A binder for this site on an MmpS family membrane protein from Mycobacteriaceae has to cover a mixed surface of β-strands and loops. Threonines, glycines and a few hydrophobic side chains lie beside arginines and glutamates, so the chemical problem is to bury the nonpolar patches while giving the polar groups suitable partners. The binder is a nanobody, numbered sequentially along its chain rather than by an antibody scheme.

Target sequence: MAAVGLVVISSGGDDDRYDSHRTVVTYSVTGAAESVELVYQSADGEVHVQTVPLPWGETVTLEGEDAYFEVSAQTTDGSDQELACRVITYGTTLVEDRTVGGSVSCDGRVNGQ

Starting nanobody: QVQLAETGGGLVQPGGARTLSCAASESIRRFHDMGWYRQAPGKPRELVAEISSSGRTMYGDSLKGRFTISRDNAANTVNLQMNNLAPEDTALYYCNAMSEIDDQAPWYWGQGTQVTVSS

Backbone model:
């Protein structure tokens, strides 16, 4: 354990390793609608906008110790159909939501809320 | 590889009932969502029912409370109880599940079981 020593003299530099952290997350969108327009973020904050059939899922690798994730979806015809989203990492659901108003959003940070 | 196998399909008379079961090669506790979809010839696949790992359910709009999805952790199955069946329920019924067991394709599908409601 340990460390140290040496002193690391500034051994608190442990934080440098966290800047290269990579976290695999899975986005999921399901619902009664045949298809939705969705927006999701992947590595380096890249934003994807696409129309997809449901159910939909995508696995992305996020970078950084406390990476931001986001997926949102809405029906293409303005209907109030029920939708659900989830963001999952390593078997753990980070966030999940369900609405009956034709749109749904799941966002957060891997180590945060 | 995750494998899903549907059973319980077949011919049924209008007004009848049928239970479909989906058995999984992995513990169903490892899935975040499991559900049933159906596809009639010439139509898009549509949601029948979904059950999340927390037990929350969602149903397709056209089912009018006739169908019920449930988990049976002891039997390692997800079941779909279908009541008051009508010819428009004729379709190939697919089980699906979402898991991180494989990090490429988050959704797994069974091969489907045919339900035919004769008029």
């Amino acid at each position: 354990m340990a460390a140290v020593g040496l002193v690391v003299i500034s051994s608190g530099g442990d934080d440098d390793r966290y800047d290269s952290h990579r976290t695999v997350v899975t986005y999921s969108v399901t619902g009664a609608a045949e298809s939705v327009e969705l927006v999701y973020q992947s590595a380096d904050g890249e934003v994807h906008v696409q129309t997809v059939p449901l159910p939909w899922g995508e696995t992305v690798t996020l970078e950084g110790e406390d990476a931001y994730f986001e997926v949102s979806a809405q029906t293409t015809d303005g209907s109030d159909q029920e939708l659900a989203c989830r963001v999952i990492t390593y078997g753990t659901t980070l966030v999940e939501d369900r609405t009956v108003g034709g749109s749904v959003s799941c966002d957060g940070r891997v180590n945060g809320q | 590889q995750v494998q899903l196998a549907e059973t319980g399909g077949g011919l049924v008379q209008p007004g009848g009932a049928r239970t479909l079961s989906c058995a999984a090669s992995e513990s169903i506790r490892r899935f975040h969502d499991m559900g049933w979809y159906r596809q009639a010839p010439g139509k898009p696949r549509e949601l029948v029912a979904e059950i999340s790992s927390s037990g929350r359910t969602m149903y397709g709009d056209s089912l009018k409370g006739r169908f019920t999805i449930s988990r049976d952790n002891a039997a390692n199955t997800v079941n779909l109880q279908m009541n008051n069946l009508a010819p428009e329920d004729t379709a190939l019924y697919y089980c699906n599940a979402m898991s991180e067991i494989d990090d490429q394709a988050p959704w797994y599908w069974g091969q489907g079981t045919q339900v035919t409601v004769s008029s």

All structures and binding changes here are computational predictions, not experimental observations. Each candidate is a mutation of the template, meaning the best design up to that point.

## Candidate 1: E100L

In the binder's CDR3, E100 lies against target I88, T89 and Y90 and hydrogen-bonds to the backbone of T89, Y90 and G91. With leucine here, computed binding goes down. L100 touches only G91, and although binder H32 gains a hydrogen bond to target T93, the likely cost is that a hydrocarbon side chain cannot satisfy the backbone as the carboxylate does.

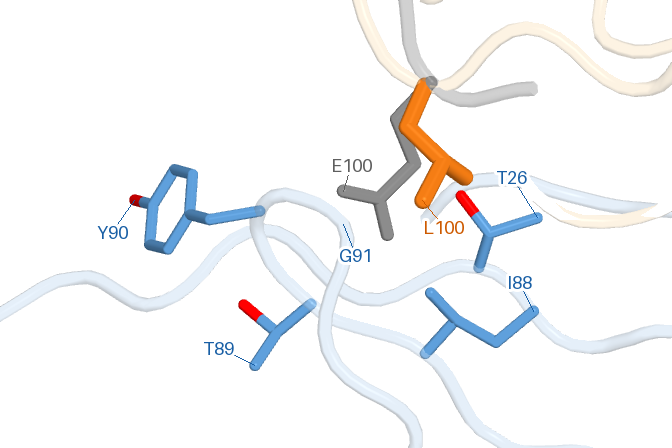
E100L near target I88, T89, Y90 and G91, with the old side chain gray, the new one orange and target residues blue. These views use one predicted model apiece and draw its polar contacts as dashes; a bond that most other predictions lack is treated as absent in the text.

## Candidate 2: M58I

M58, in CDR2, stretches across target T30, G31, E82 and A84. The isoleucine variant is less likely to bind, by the model. Of those partners I58 keeps only E82, which suggests that a short, branched side chain cannot follow the surface as flexible methionine does.

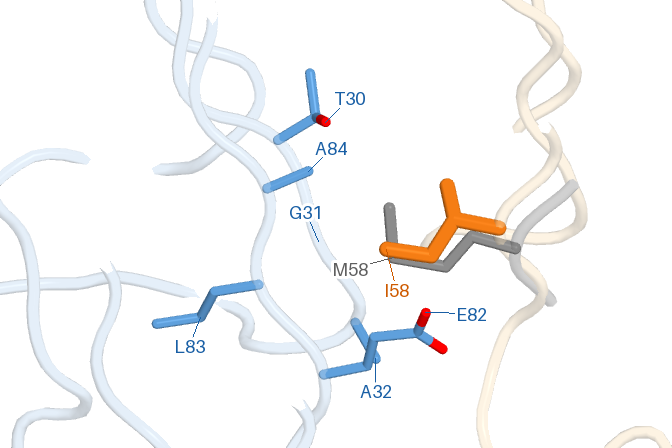
M58I with target T30, G31, E82 and A84.

## Candidate 3: H32Y

The CDR1 residue H32 rests against target I88 and G91. Replacing it with tyrosine is predicted to be strongly deleterious. No reliable bound arrangement emerges, so there are no new contacts to interpret. The larger ring may simply be hard to accommodate.

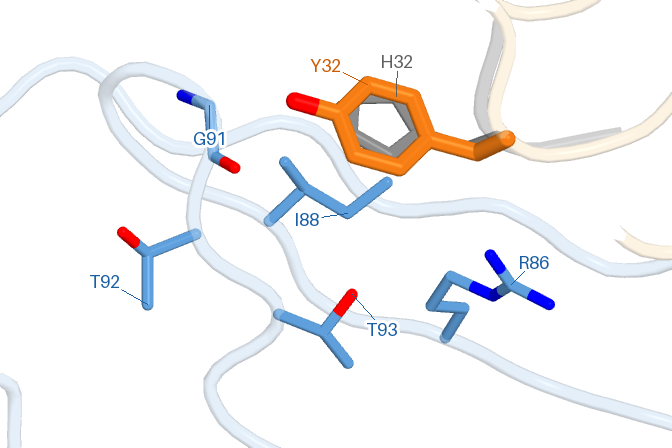
H32Y beside target R86, I88, G91 and T93.

## Candidate 4: W107F

W107, in CDR3, covers target T30, P55 and W56. Phenylalanine in its place is expected to enhance affinity. F107 keeps those partners and adds G57, while binder M58 loses touch with T30. The smaller ring plausibly sits closer to the glycine while still burying the proline and tryptophan. The template now carries W107F.

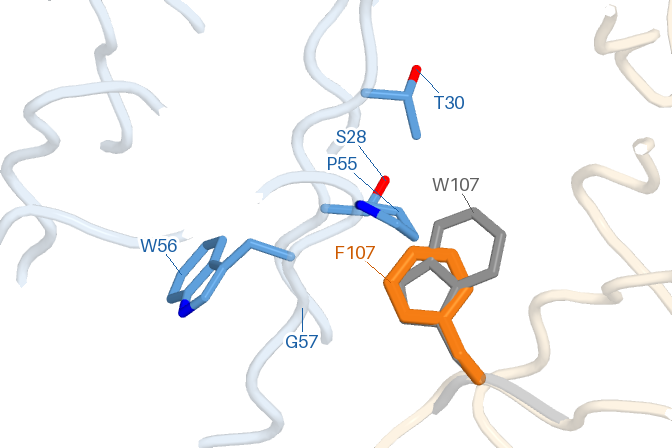
W107F against target T30, P55, W56 and G57.

## Candidate 5: M58L

In this template, binder M58 contacts target G31, E82 and A84. Predicted binding is weaker with leucine. L58 keeps E82 and meets R98 but leaves G31 and A84, and a new hydrogen bond from the binder's T57 backbone to R98 does not compensate. As with isoleucine, a branched chain seems a poorer fit than a linear one.

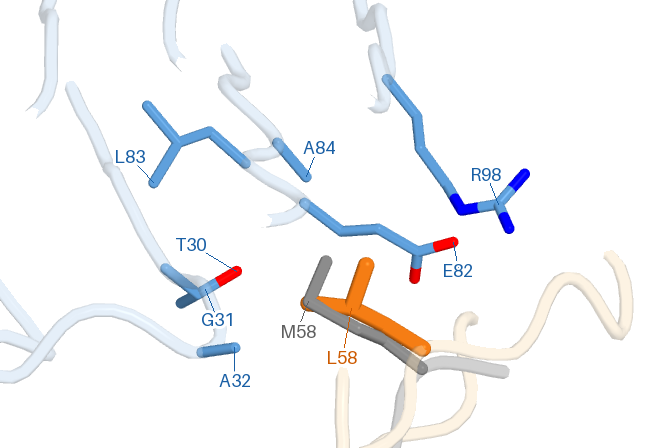
M58L among target G31, E82, A84 and R98.

## Candidate 6: S52A

S52, in CDR2, only grazes target R86. The change to alanine is predicted to be neutral. A52 makes the same marginal contact, so the serine hydroxyl appears to contribute little. The template keeps serine.

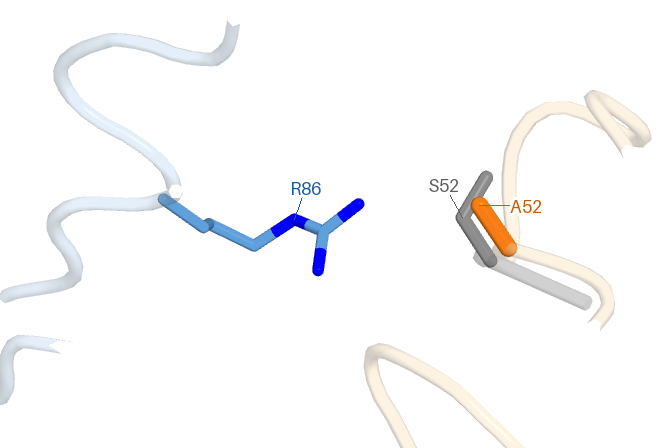
S52A next to target R86.

## Candidate 7: P106G

P106, in CDR3, sits against target T26 and G57. Computed binding goes down when it becomes glycine. G106 has no persistent contact with the target, although binder M58 regains T30. Removing the proline ring takes away nonpolar surface and probably loosens the loop as well.

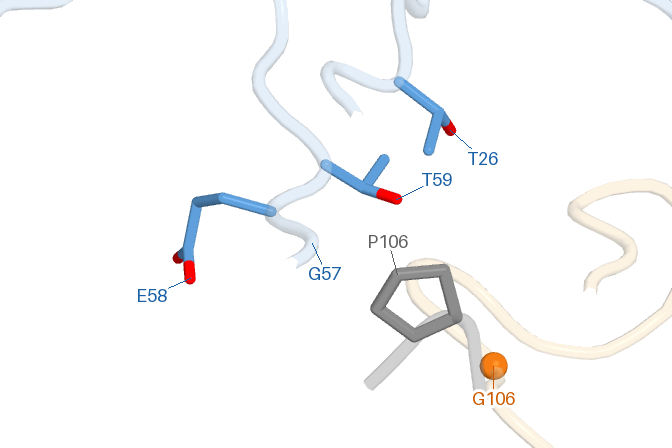
P106G near target T26, G57, E58 and T59.

## Candidate 8: A105V

A105, also in CDR3, has no lasting contact with the target. With valine here, the nanobody is more likely to bind, by the model. V105 makes no steady contact either, but the interface shifts elsewhere. Binder H32 trades target G91 for T93 and hydrogen-bonds to both T93 and E96, while binder E50 stops nestling against T30 and binder M98 leaves I88. The effect looks indirect, perhaps because a β-branched residue restricts the shape of CDR3. A105V joins W107F in the template.

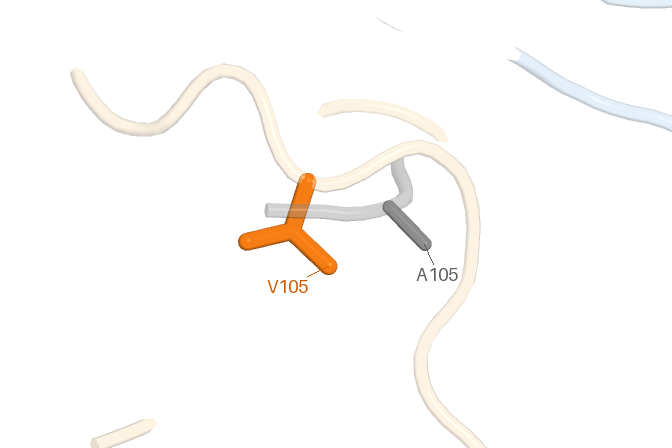
A105V, with the old binder laid onto the new pose and no target residue close enough to draw.

## Candidate 9: I101K

I101, in CDR3, leans on target G91. Lysine at this position is expected to reduce affinity sharply. K101 finds no stable partner, and binder H32 slips from target R86 and T93 back to G91, losing its hydrogen bond to T93. A flexible, charged side chain probably cannot replace the compact nonpolar contact that helps position the binder.

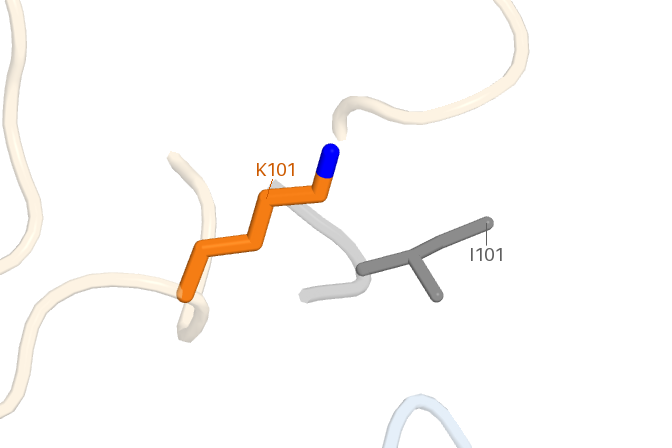
I101K, shown by superimposing the old binder on the new pose, with no target residue in drawing range.

## Candidate 10: M58I

Isoleucine is now tested in the template containing F107 and V105, where binder M58 touches target T30, G31 and E82. Predicted binding is much weaker. I58 contacts E82, A84 and R98 instead, and binder H32 loses its hydrogen bond to E96. Every branched replacement tried at position 58 gives up G31, which supports the idea that methionine's reach matters more than hydrophobicity alone.

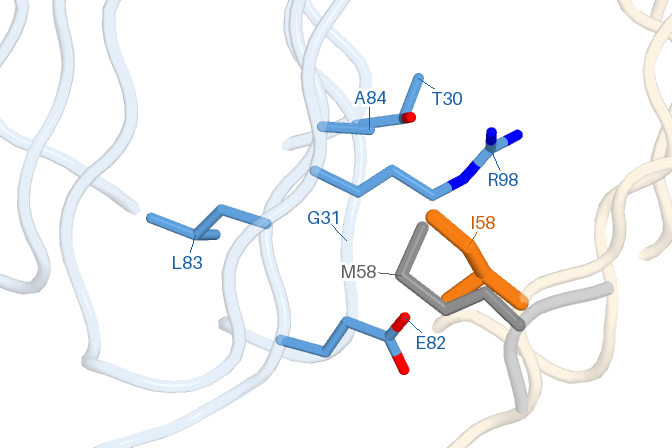
M58I with target T30, G31, E82, A84 and R98.

## Candidate 11: H32Y

Binder H32 now lies against target R86, I88 and T93 and hydrogen-bonds to T93 and E96. In this setting, the tyrosine variant is far less likely to bind, by the model. Y32 keeps R86 and I88 but bonds to the G91 backbone in place of T93 and E96, and the salt bridge from binder E50 to R86 disappears. Tyrosine also fares badly in the starting design, where histidine lacks those hydrogen bonds, so size or shape is the likelier common cause.

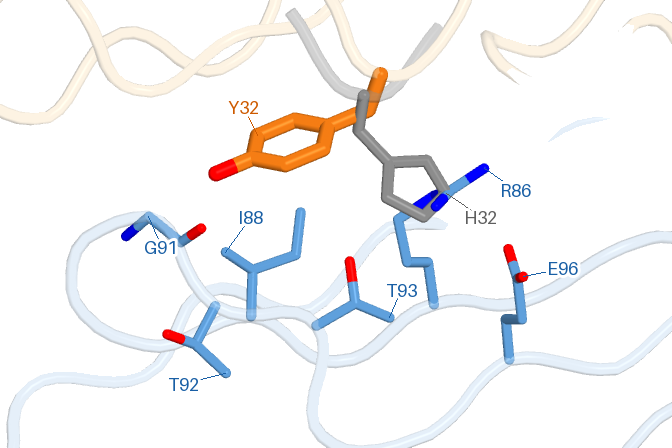
H32Y among target R86, I88, G91, T93 and E96.

## Candidate 12: S52D

Binder S52 makes no consistent target contact in the current template. Aspartate here is predicted to be deleterious. D52 brings a negative charge close to target E96, and contacts fall away between binder H32 and T93, M58 and T30, and I101 and G91. Since alanine is tolerated in an earlier template, charge repulsion is a better explanation than loss of the hydroxyl.

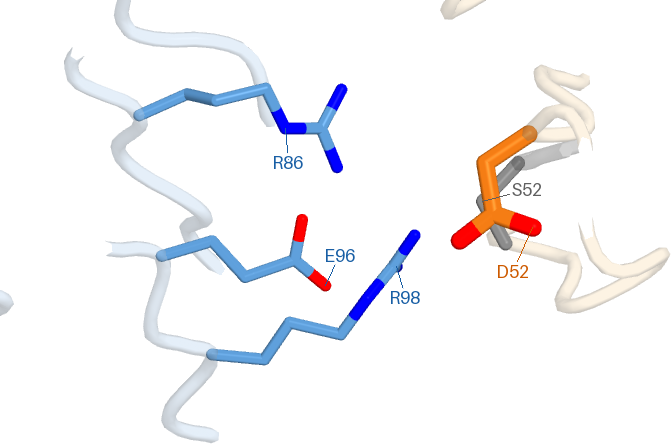
S52D near target R86, E96 and R98.

## Candidate 13: P106Y

Binder P106 now fits against target T26, G57 and E58. Computed binding goes down steeply with tyrosine, and the model cannot place the nanobody with confidence. With glycine also unfavorable, the position seems to need proline's compact ring or its backbone constraint, and extra bulk is no substitute.

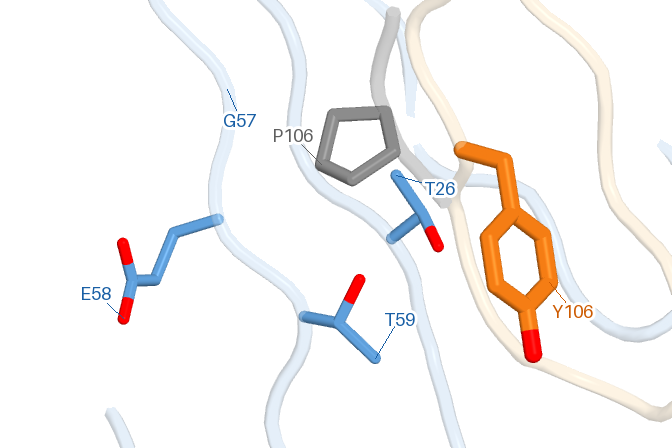
P106Y, with the variant laid onto the earlier design's pose beside target T26, G57, E58 and T59.

## Candidate 14: N96H

Binder N96, at the base of CDR3, only brushes target P55. A histidine there is expected to reduce affinity greatly. H96 makes fuller contact with P55, but binder H32 loses target R86 and T93, including the hydrogen bond to T93. The larger side chain may nudge the whole binder out of position, gaining locally at the expense of the CDR1 contacts.

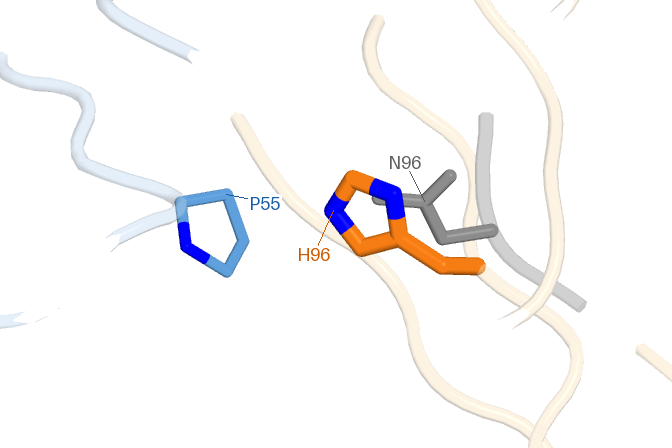
N96H beside target P55.

## Candidate 15: I101L

This mutation swaps binder I101, which rests on target G91, for its isomer leucine. Predicted binding is far weaker. L101 does not stay in contact with the target, binder H32 loses R86 and its bond to E96, and the binder's T57 backbone loses its bond to R98. Lysine and leucine both lack isoleucine's β-branch, so shape probably counts here as well as nonpolar character.

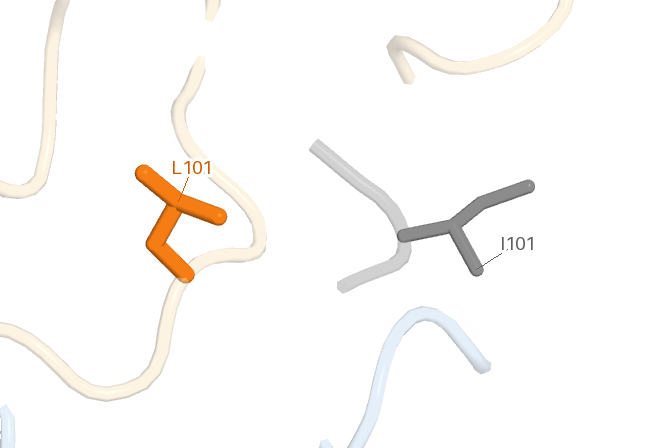
I101L, with the old binder overlaid on the new pose and no target residue near enough to show.

## Candidate 16: Y59N

Y59, in CDR2, has only a glancing contact with target A32. Asparagine is predicted to be highly deleterious. N59 just skims E82, and binder H32 again moves from R86 and T93 to G91. The slight contacts at position 59 do not explain so large a change, though the tyrosine may support the nanobody's own structure.

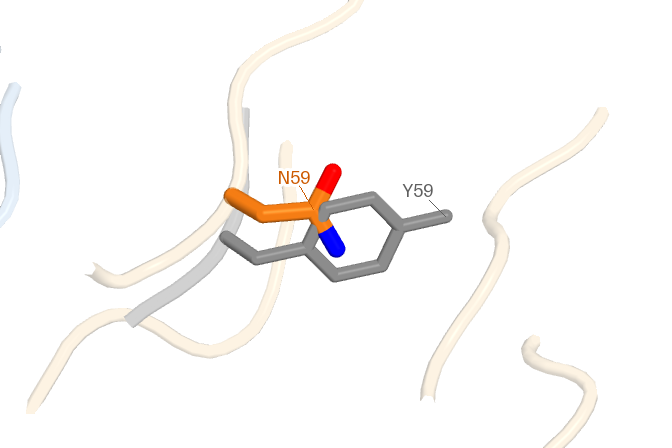
Y59N, with no target residue close enough to be drawn.

## The resulting design

The best design is candidate 8, which carries W107F and A105V. Its predicted binding is much stronger than that of the starting nanobody, and the modelled interface is moderately confident.

Final sequence: QVQLAETGGGLVQPGGARTLSCAASESIRRFHDMGWYRQAPGKPRELVAEISSSGRTMYGDSLKGRFTISRDNAANTVNLQMNNLAPEDTALYYCNAMSEIDDQVPFYWGQGTQVTVSS

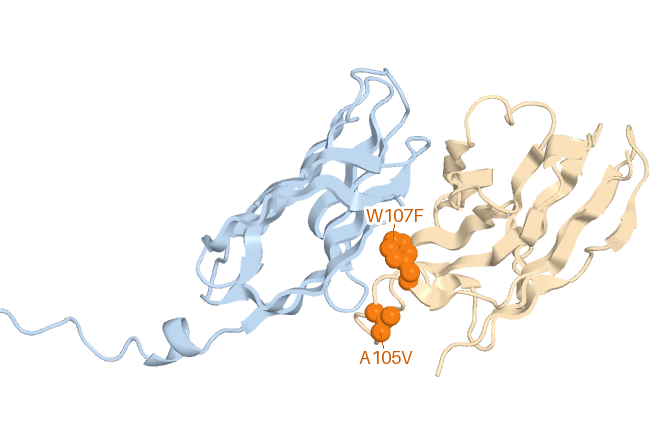
The final complex, with the target pale blue, the binder pale orange and the side chains that differ from the start as orange spheres.

## What the predictions favor

On the target patch formed by T30, P55, W56 and G57, the predictions favor phenylalanine over tryptophan at binder position 107, with framework Y37 and W109 also covering P55. Nearby, they favor proline at binder position 106 and the long, unbranched methionine at 58. The β-branched V105 and I101 are preferred in CDR3, even though V105 has no steady target contact.

The polar side of the site is best served by a compact hydrogen-bonding ring, binder H32, between target R86, I88, T93 and E96. Binder D33 and E50 form salt bridges with R86, and binder R56 forms one with E96. Binder Q104 hydrogen-bonds to target T26 and the backbone of V24, I88 and Y90, while E100, preferred over leucine in the starting design, is no longer a steady contact. D33, E50, R56, Q104, Y37 and W109 are never mutated, so their importance is inferred from the structure alone.

The predictions argue against bulkier side chains at binder positions 32, 96 and 106, glycine at 106, branching at 58, lysine or leucine at 101, asparagine at 59, and a negative charge at 52 near target E96. Several of these disturb H32 from a distance, so a mutation is best judged by its effect on the whole interface.